# A helical minibinder against a bacterial VOC family protein

The binder covers a surface of this bacterial VOC family protein made of strands and neighbouring loops. Two tryptophans, a leucine and a proline form a nonpolar patch with acidic residues around its rim, and a separate proline-bearing loop lies to one side. All structures and binding effects described here are computed, and none has been measured.

Target sequence: MGDFELKGINHLALVSSDMARTVDFYEGVLGMPLIKTIELPMDTGQHFFFDCGNGDSLAFFWFADAPDAAPGIAAPANRPDTGESASAHGSMNHVAFNIDADRIEEYRERLLAAGVECSEVWNHDDSEWGLAPENHEGVFVRSVYFQDPDGILLEFAGWTRPLGQSGDVVHEPARAHPEPPVPTSPPAAPGT

Starting binder: MKKYTKEELEELIENAMKNMSPEKQEKFLEFLGVFAKSYKDMDEERLNTALFEAVTIVMIFRV

A model of the two together, with the target as the first chain:
Amino acid sequence: MGDFELKGINHLALVSSDMARTVDFYEGVLGMPLIKTIELPMDTGQHFFFDCGNGDSLAFFWFADAPDAAPGIAAPANRPDTGESASAHGSMNHVAFNIDADRIEEYRERLLAAGVECSEVWNHDDSEWGLAPENHEGVFVRSVYFQDPDGILLEFAGWTRPLGQSGDVVHEPARAHPEPPVPTSPPAAPGT
Amino acid sequence: MKKYTKEELEELIENAMKNMSPEKQEKFLEFLGVFAKSYKDMDEERLNTALFEAVTIVMIFRV
């Protein structure tokens, strides 16, 4: 049986607290065109799509009755002084948009000029601490981090070399626990 | 993103180092020194914020 032939990520679906504000940010500030709008049945919400390149989208729901935001759902909780949990299992830690690494300084300046606070350019490498202050041959991705209006952590990320090379896949995956035997499915209920 | 003061940075560094051996603490401060030298032309507020973010990425929850 052959592999699945994936073409990328068709879309991710996030939840906005204020769709008008989300449109102002993604289309108005980031220049990601709003390419599809959907009204959900019975006035329960909206589902809007923003072009993020390569025919792929970042999508947002808005639900009239959604719960309030909570730390650690779509960004690390950011408790740097206590070491408290940064993200829940199964949550989204952040979204990284693929960009040309050579333009990352320009894009950082454009974010700042638009009034978006953002990080320095971070050069991720395999050194002891995983970061370098300047680009070099061992860097594999260059990153700038910022937030959307709901506090969703975003990144512009530019690959500086292909991954999957010698030395990239060298650690064993962590395991939660050996699971105890799980009973098979319950017998079918009597009577059909 | 928040800007950070020198006092906030110093507190973060102290807290990060509490769980390190003395040898690892020395290497960590040397690492931060490399960033501080590379960033020598930043104003104080920008430098403190950049170092705060670097510590956060390395030690706790930055992604």

The binder has three helices and 63 residues, so any higher residue number belongs to the target. Each mutant is made from, and compared with, the best design so far, called the incumbent.

## Helices 2 and 3 and the chain ends

The first mutant combines S38Y, F52M and E53T, and is predicted to diminish binding. In the starting binder, Ser38 hydrogen-bonds to target Glu134, Phe52 rests on Pro80, and Glu53 lies against Ser119 and Trp122. The mutant cannot be placed reliably on the target, so there are no new contacts to explain the loss.

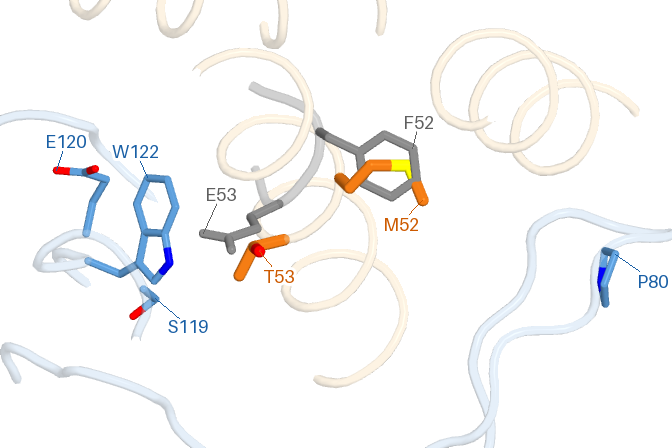
E53T and F52M near target Pro80, Ser119, Glu120 and Trp122, with old side chains gray, new ones orange and target residues blue. Each close-up shows one of several predicted models, with close polar atoms joined by dashes; the text follows the consensus of the predictions, so the two can differ.

With A54V and F61R, the modelled interaction gets stronger, and this mutant becomes the incumbent. Val54 keeps alanine's contact with target Trp122 and also reaches Leu131. Where Phe61 only grazed Pro76, Arg61 forms a salt bridge with Asp126, hydrogen-bonds to the Asp125 backbone and touches Gly130. Either better packing or charge pairing could be responsible.

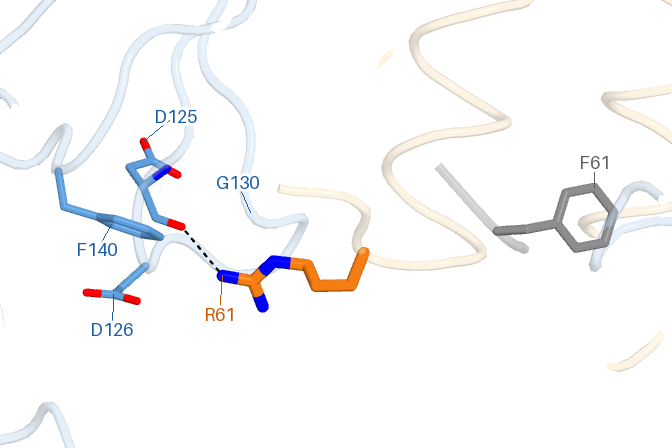
F61R near target Asp125, Asp126, Gly130 and Phe140, with the old binder laid onto the new pose.

K2Y leaves predicted binding about the same and is not kept. In the binder's N-terminal loop, lysine and tyrosine alike only brush target Glu117. Arg61 loses its contacts at no evident cost, which suggests they contribute little.

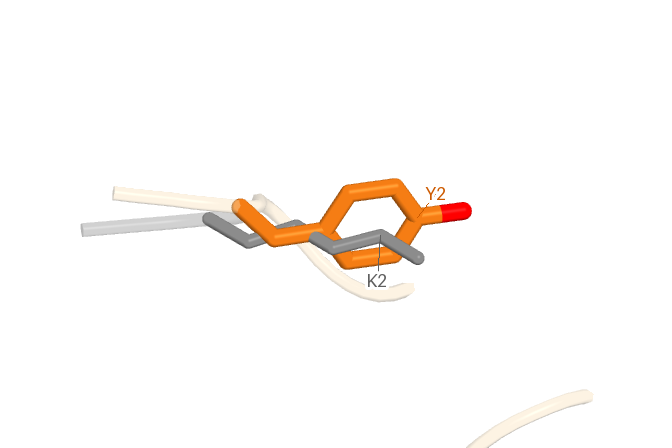
K2Y, with no target residue close enough to be drawn.

F35Q, on helix 2, is predicted to be harmful. Phe35 spans target Leu131, Ala132 and Pro133, whereas glutamine touches only the proline. A flexible polar amide probably covers this nonpolar stretch less well than a ring.

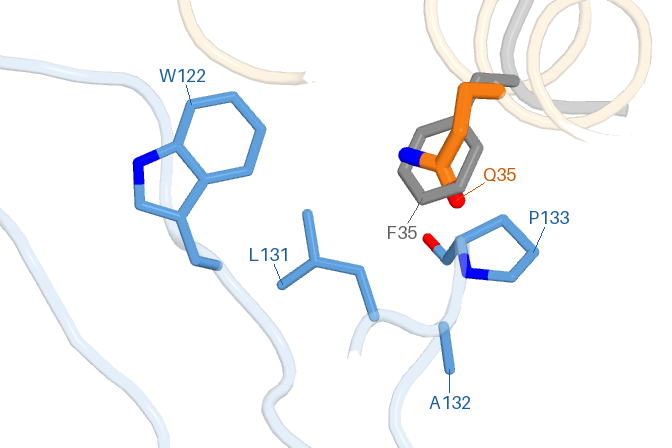
F35Q beside target Trp122, Leu131, Ala132 and Pro133.

On helix 3, F52Y is predicted to be harmless but no improvement, so the incumbent stays. Phe52 has no consistent target contact in this background, and tyrosine just skims Pro80. Binder Leu12 and Thr56 also meet that proline, without net benefit.

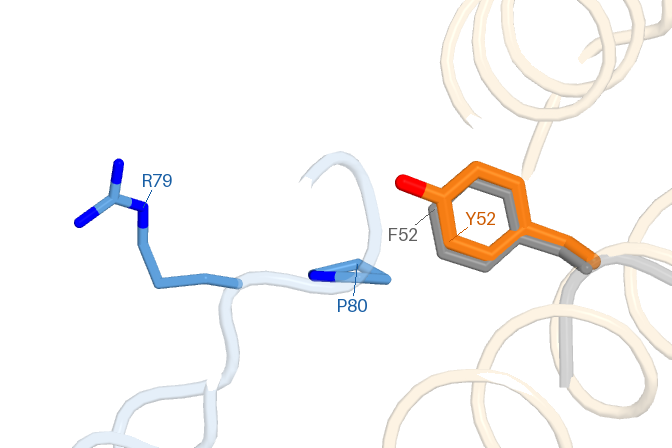
F52Y near target Arg79 and Pro80.

## Around the two tryptophans

Together, F31L, F35M and M42Y weaken the modelled interaction. Leu31 keeps target Trp129 but loses the phenylalanine's contact with Leu131, and Met35 trades Leu131 for Trp122. Tyr42 stays against Glu120, as methionine did, and adds a hydrogen bond. Drawing helix 2 off Leu131 may outweigh that bond, though the effects cannot be separated.

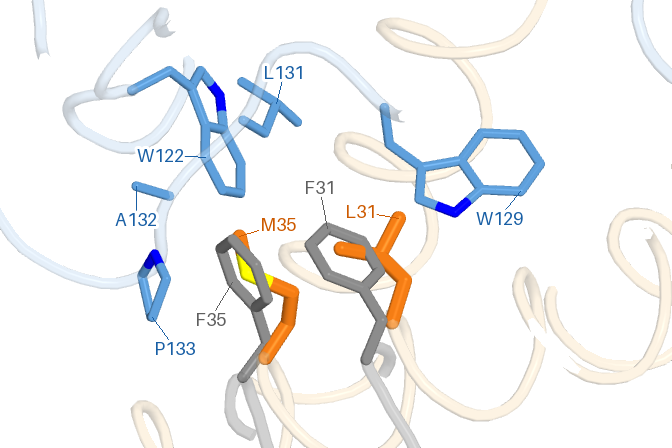
F35M and F31L among target Trp122, Trp129, Leu131, Ala132 and Pro133.

V58L is predicted to diminish binding sharply. Val58, on helix 3, sits against target Trp129. Leucine reaches Leu131 as well, while binder Val54 loses that same partner. The longer side chain may disturb a close fit, so an added contact need not mean better packing.

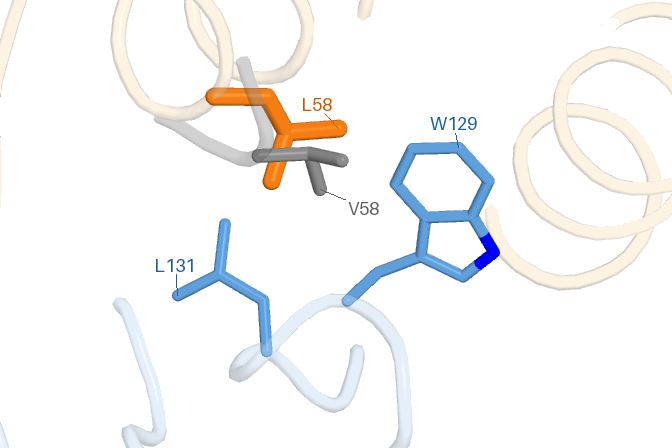
V58L against target Trp129 and Leu131.

With F31I, F35M and F52L, the modelled interaction gets much weaker. Leu52 picks up target Pro80, but positions 31 and 35 again let go of Leu131. Binder Met20 also leaves Trp129, and Ser38 leaves Pro133. Losing both helix 2 rings is a plausible cause.

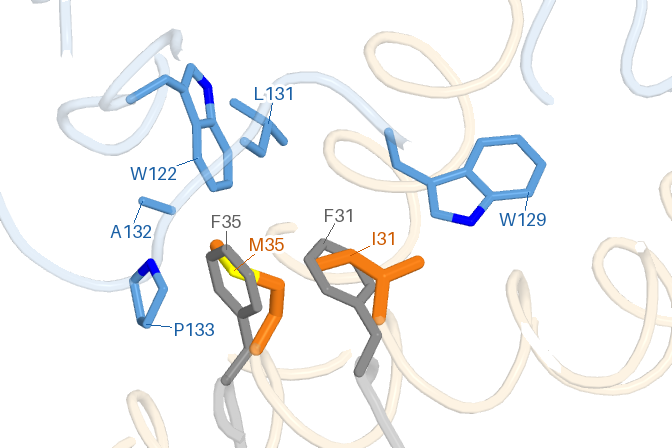
F35M and F31I beside target Trp122, Trp129, Leu131, Ala132 and Pro133.

## The flanking loops and acidic rim

I60T is predicted to boost binding and is carried forward. At the end of helix 3, isoleucine has no regular partner, whereas threonine settles against target Ser85. A smaller, more polar side chain may suit this edge. Binder Met1 also gains Phe146, and Arg61's contacts disappear again.

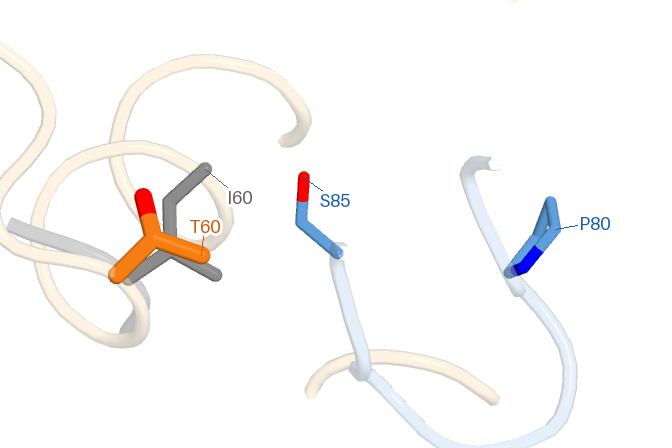
I60T near target Pro80 and Ser85.

The charge reversal E53K is predicted to be very harmful. Both side chains lie against target Trp122 from helix 3, and lysine even adds a salt bridge to Glu117. Binder Met1 loses Gln147, but the contacts do not account for so large a drop.

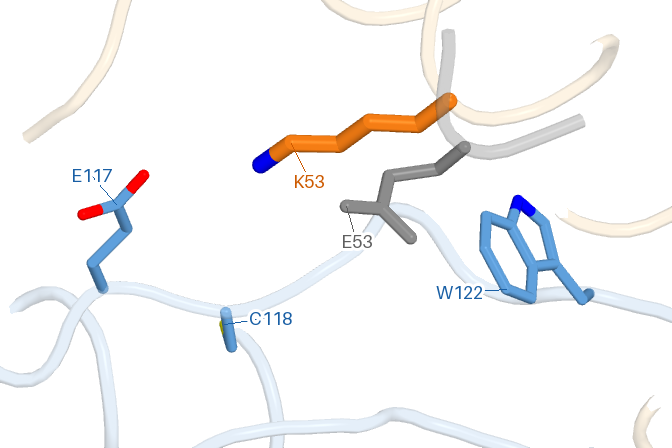
E53K beside target Glu117, Cys118 and Trp122.

Y4K makes no appreciable difference to the modelled interaction and is left behind. Tyr4 only brushes target Asn78 and Pro80, and lysine finds no lasting partner, so there was probably little to lose at this loop position.

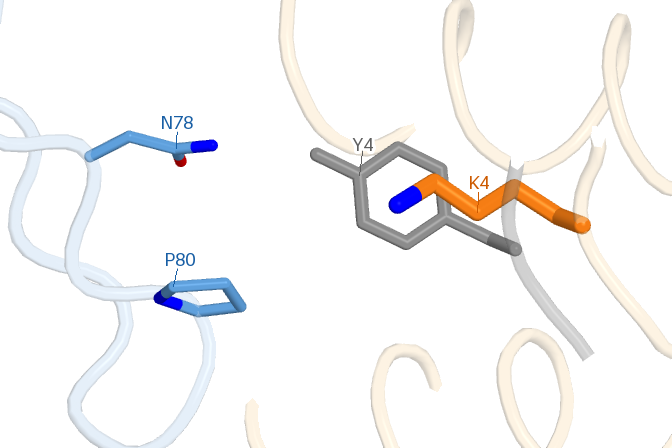
Y4K near target Asn78 and Pro80.

The mutant carrying N15Q, F28W and F31L is predicted to diminish binding greatly. On helix 1, Asn15 hydrogen-bonds to the backbone of target Asp81 and touches Thr82, while the longer glutamine hardly meets Asp81. Trp28 keeps phenylalanine's contact with Trp129, but binder Met20 loses it, and Leu31 again misses Leu131. Both the lost bond and the thinner packing could contribute.

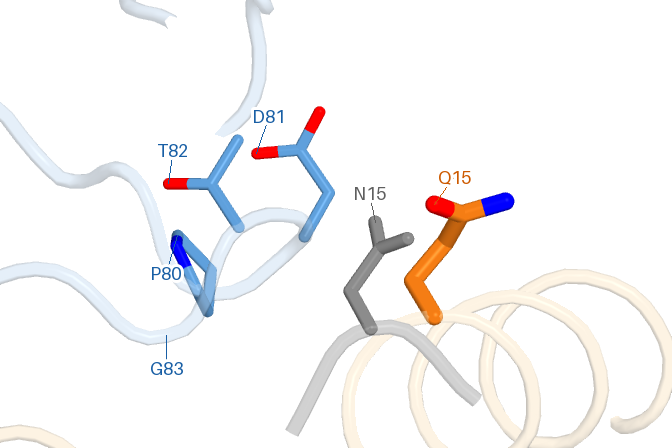
N15Q beside target Pro80, Asp81, Thr82 and Gly83.

S38K, on helix 2, is predicted to be helpful and joins the incumbent. By this stage serine touches only target Pro133. Lysine retains that contact, hydrogen-bonds to the proline's backbone and forms a salt bridge with Glu134. Its nonpolar stem and charged tip seem well matched to a spot where the patch meets the acidic rim.

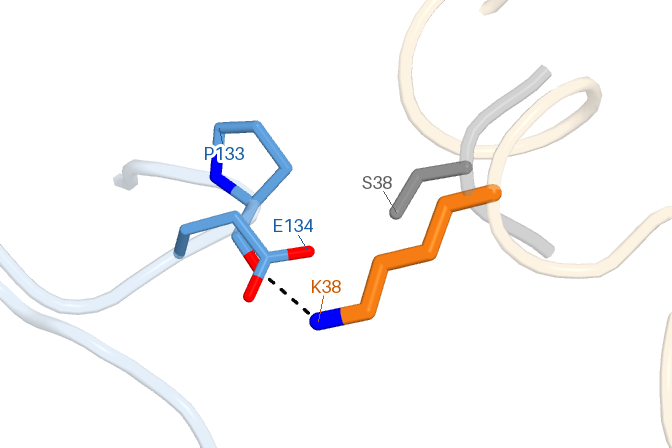
S38K against target Pro133 and Glu134.

## The C-terminal tail and the Pro80 loop

With A50G and V63L, the modelled interaction gets weaker. Ala50 grazes target Glu120 and Trp122, and glycine grazes only the latter. Leu63 keeps valine's contacts with His124 and Phe140 and its backbone hydrogen bond to His94, adding another to Tyr145. The contacts show no clear cause, although glycine may destabilize helix 3 or leucine may fit less well.

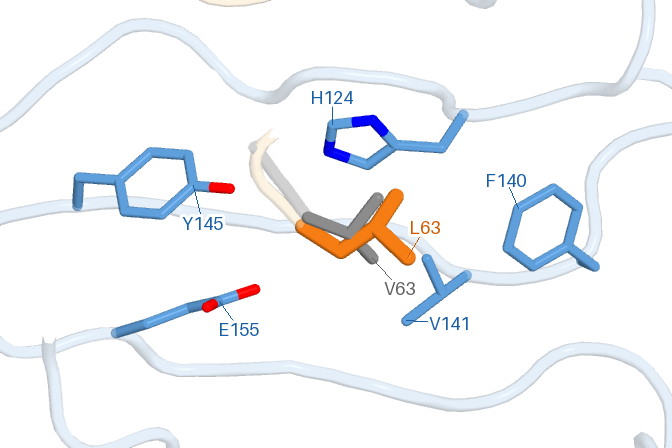
V63L among target His124, Phe140, Val141, Tyr145 and Glu155.

Pairing V58I with V63Q is predicted to diminish binding. Both keep the valines' contacts, with Ile58 adding target Leu131, and Gln63 adding Val141 and a backbone hydrogen bond to Tyr145. Excess bulk at 58 would agree with V58L, but the polar amide beside Phe140 could also carry a cost.

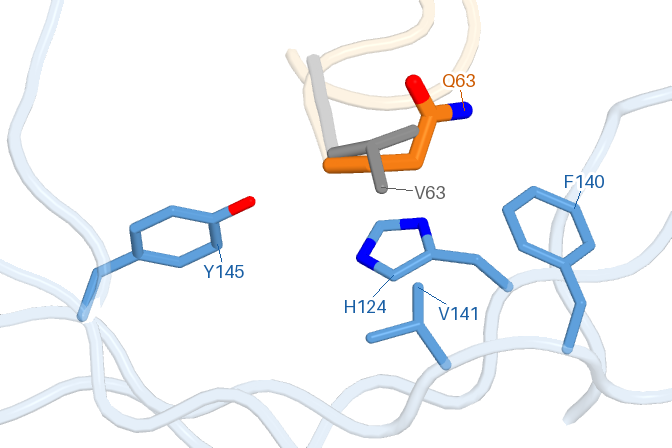
V63Q beside target His124, Phe140, Val141 and Tyr145.

The combination of L12A, F52Y and V54A is predicted to boost binding and becomes the incumbent. Leu12 touched target Asp81, and alanine meets Pro80 too. Phe52 only skimmed Arg79, whereas tyrosine lies against Pro80 and hydrogen-bonds to Asp81. Position 54 returns to alanine and keeps Trp122, while binder Glu8 gains a salt bridge with Arg79. Since F52Y alone was neutral earlier, the smaller residue at 12 may let tyrosine engage this loop, but no single substitution can take the credit.

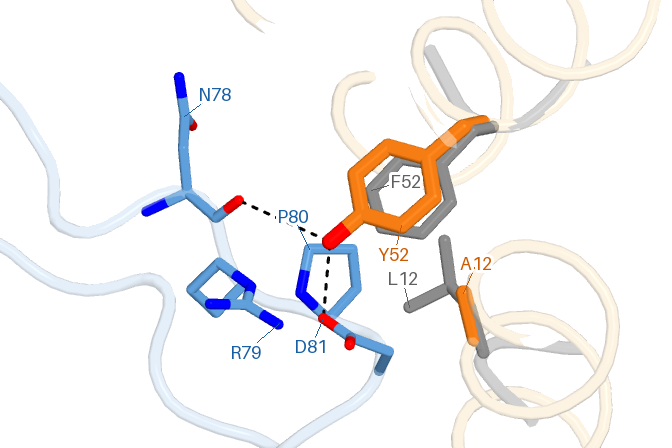
F52Y and L12A near target Asn78, Arg79, Pro80 and Asp81.

K2D, F31W and V63L together weaken the modelled interaction. Asp2 removes lysine's like-charge approach to target Arg79 but finds no partner. Trp31 preserves the Trp129 and Leu131 contacts and hydrogen-bonds to the Leu131 backbone, and Leu63 again adds a bond to Tyr145. Binder Ile57, however, loses His124, perhaps because the larger side chains shift the fit.

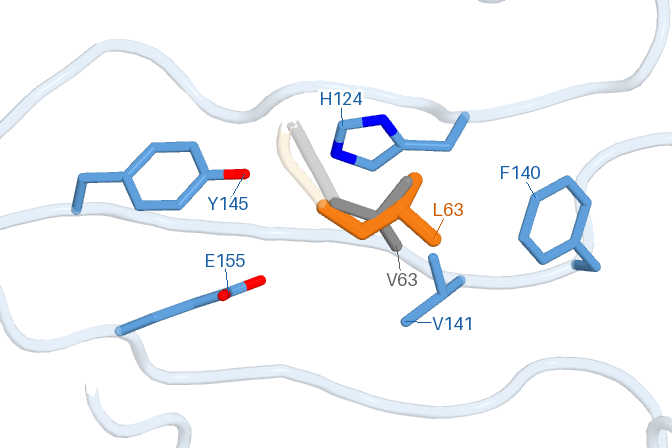
V63L with target His124, Phe140, Val141, Tyr145 and Glu155.

## The whole interface

The best design is the incumbent produced by L12A, F52Y and V54A. It differs from the start by L12A, S38K, F52Y, I60T and F61R, and is predicted to bind far better, with a confidently modelled interface.

Final binder: MKKYTKEELEEAIENAMKNMSPEKQEKFLEFLGVFAKKYKDMDEERLNTALYEAVTIVMTRRV

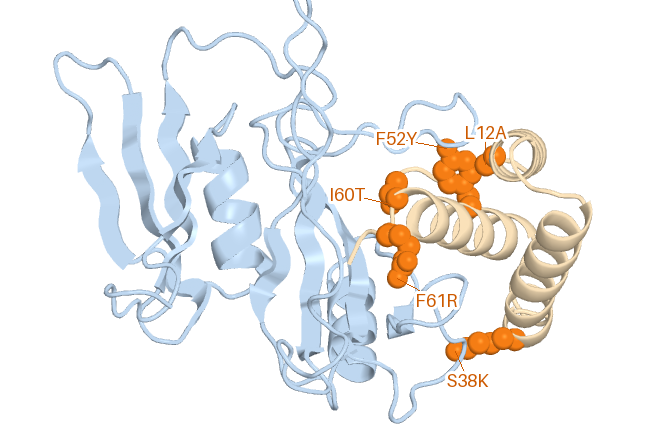
The final complex, with the target pale blue, the binder pale orange and side chains that differ from the start as orange spheres.

The predictions favor a closely fitted nonpolar face over target Trp122, Trp129, Leu131 and Pro133. Binder Phe28, Phe31, Phe35, Ile57 and Val58 supply it, along with a small residue at 54. Single substitutions support keeping Phe35, Val58 and the nearby Glu53. The case for Phe31, Asn15 and the terminal Val63 rests on combined mutants.

Around that face, the predictions favor lysine at 38 facing target Glu134, threonine at 60, and alanine at 12 together with tyrosine at 52 beside Pro80 and Asp81. Arg61 is retained but has no steady final contact, and Arg62 and Val63 hold the tail against the target. The changes to avoid are removing the helix 2 rings, enlarging Val58 and putting lysine at 53, even when the replacement adds a contact.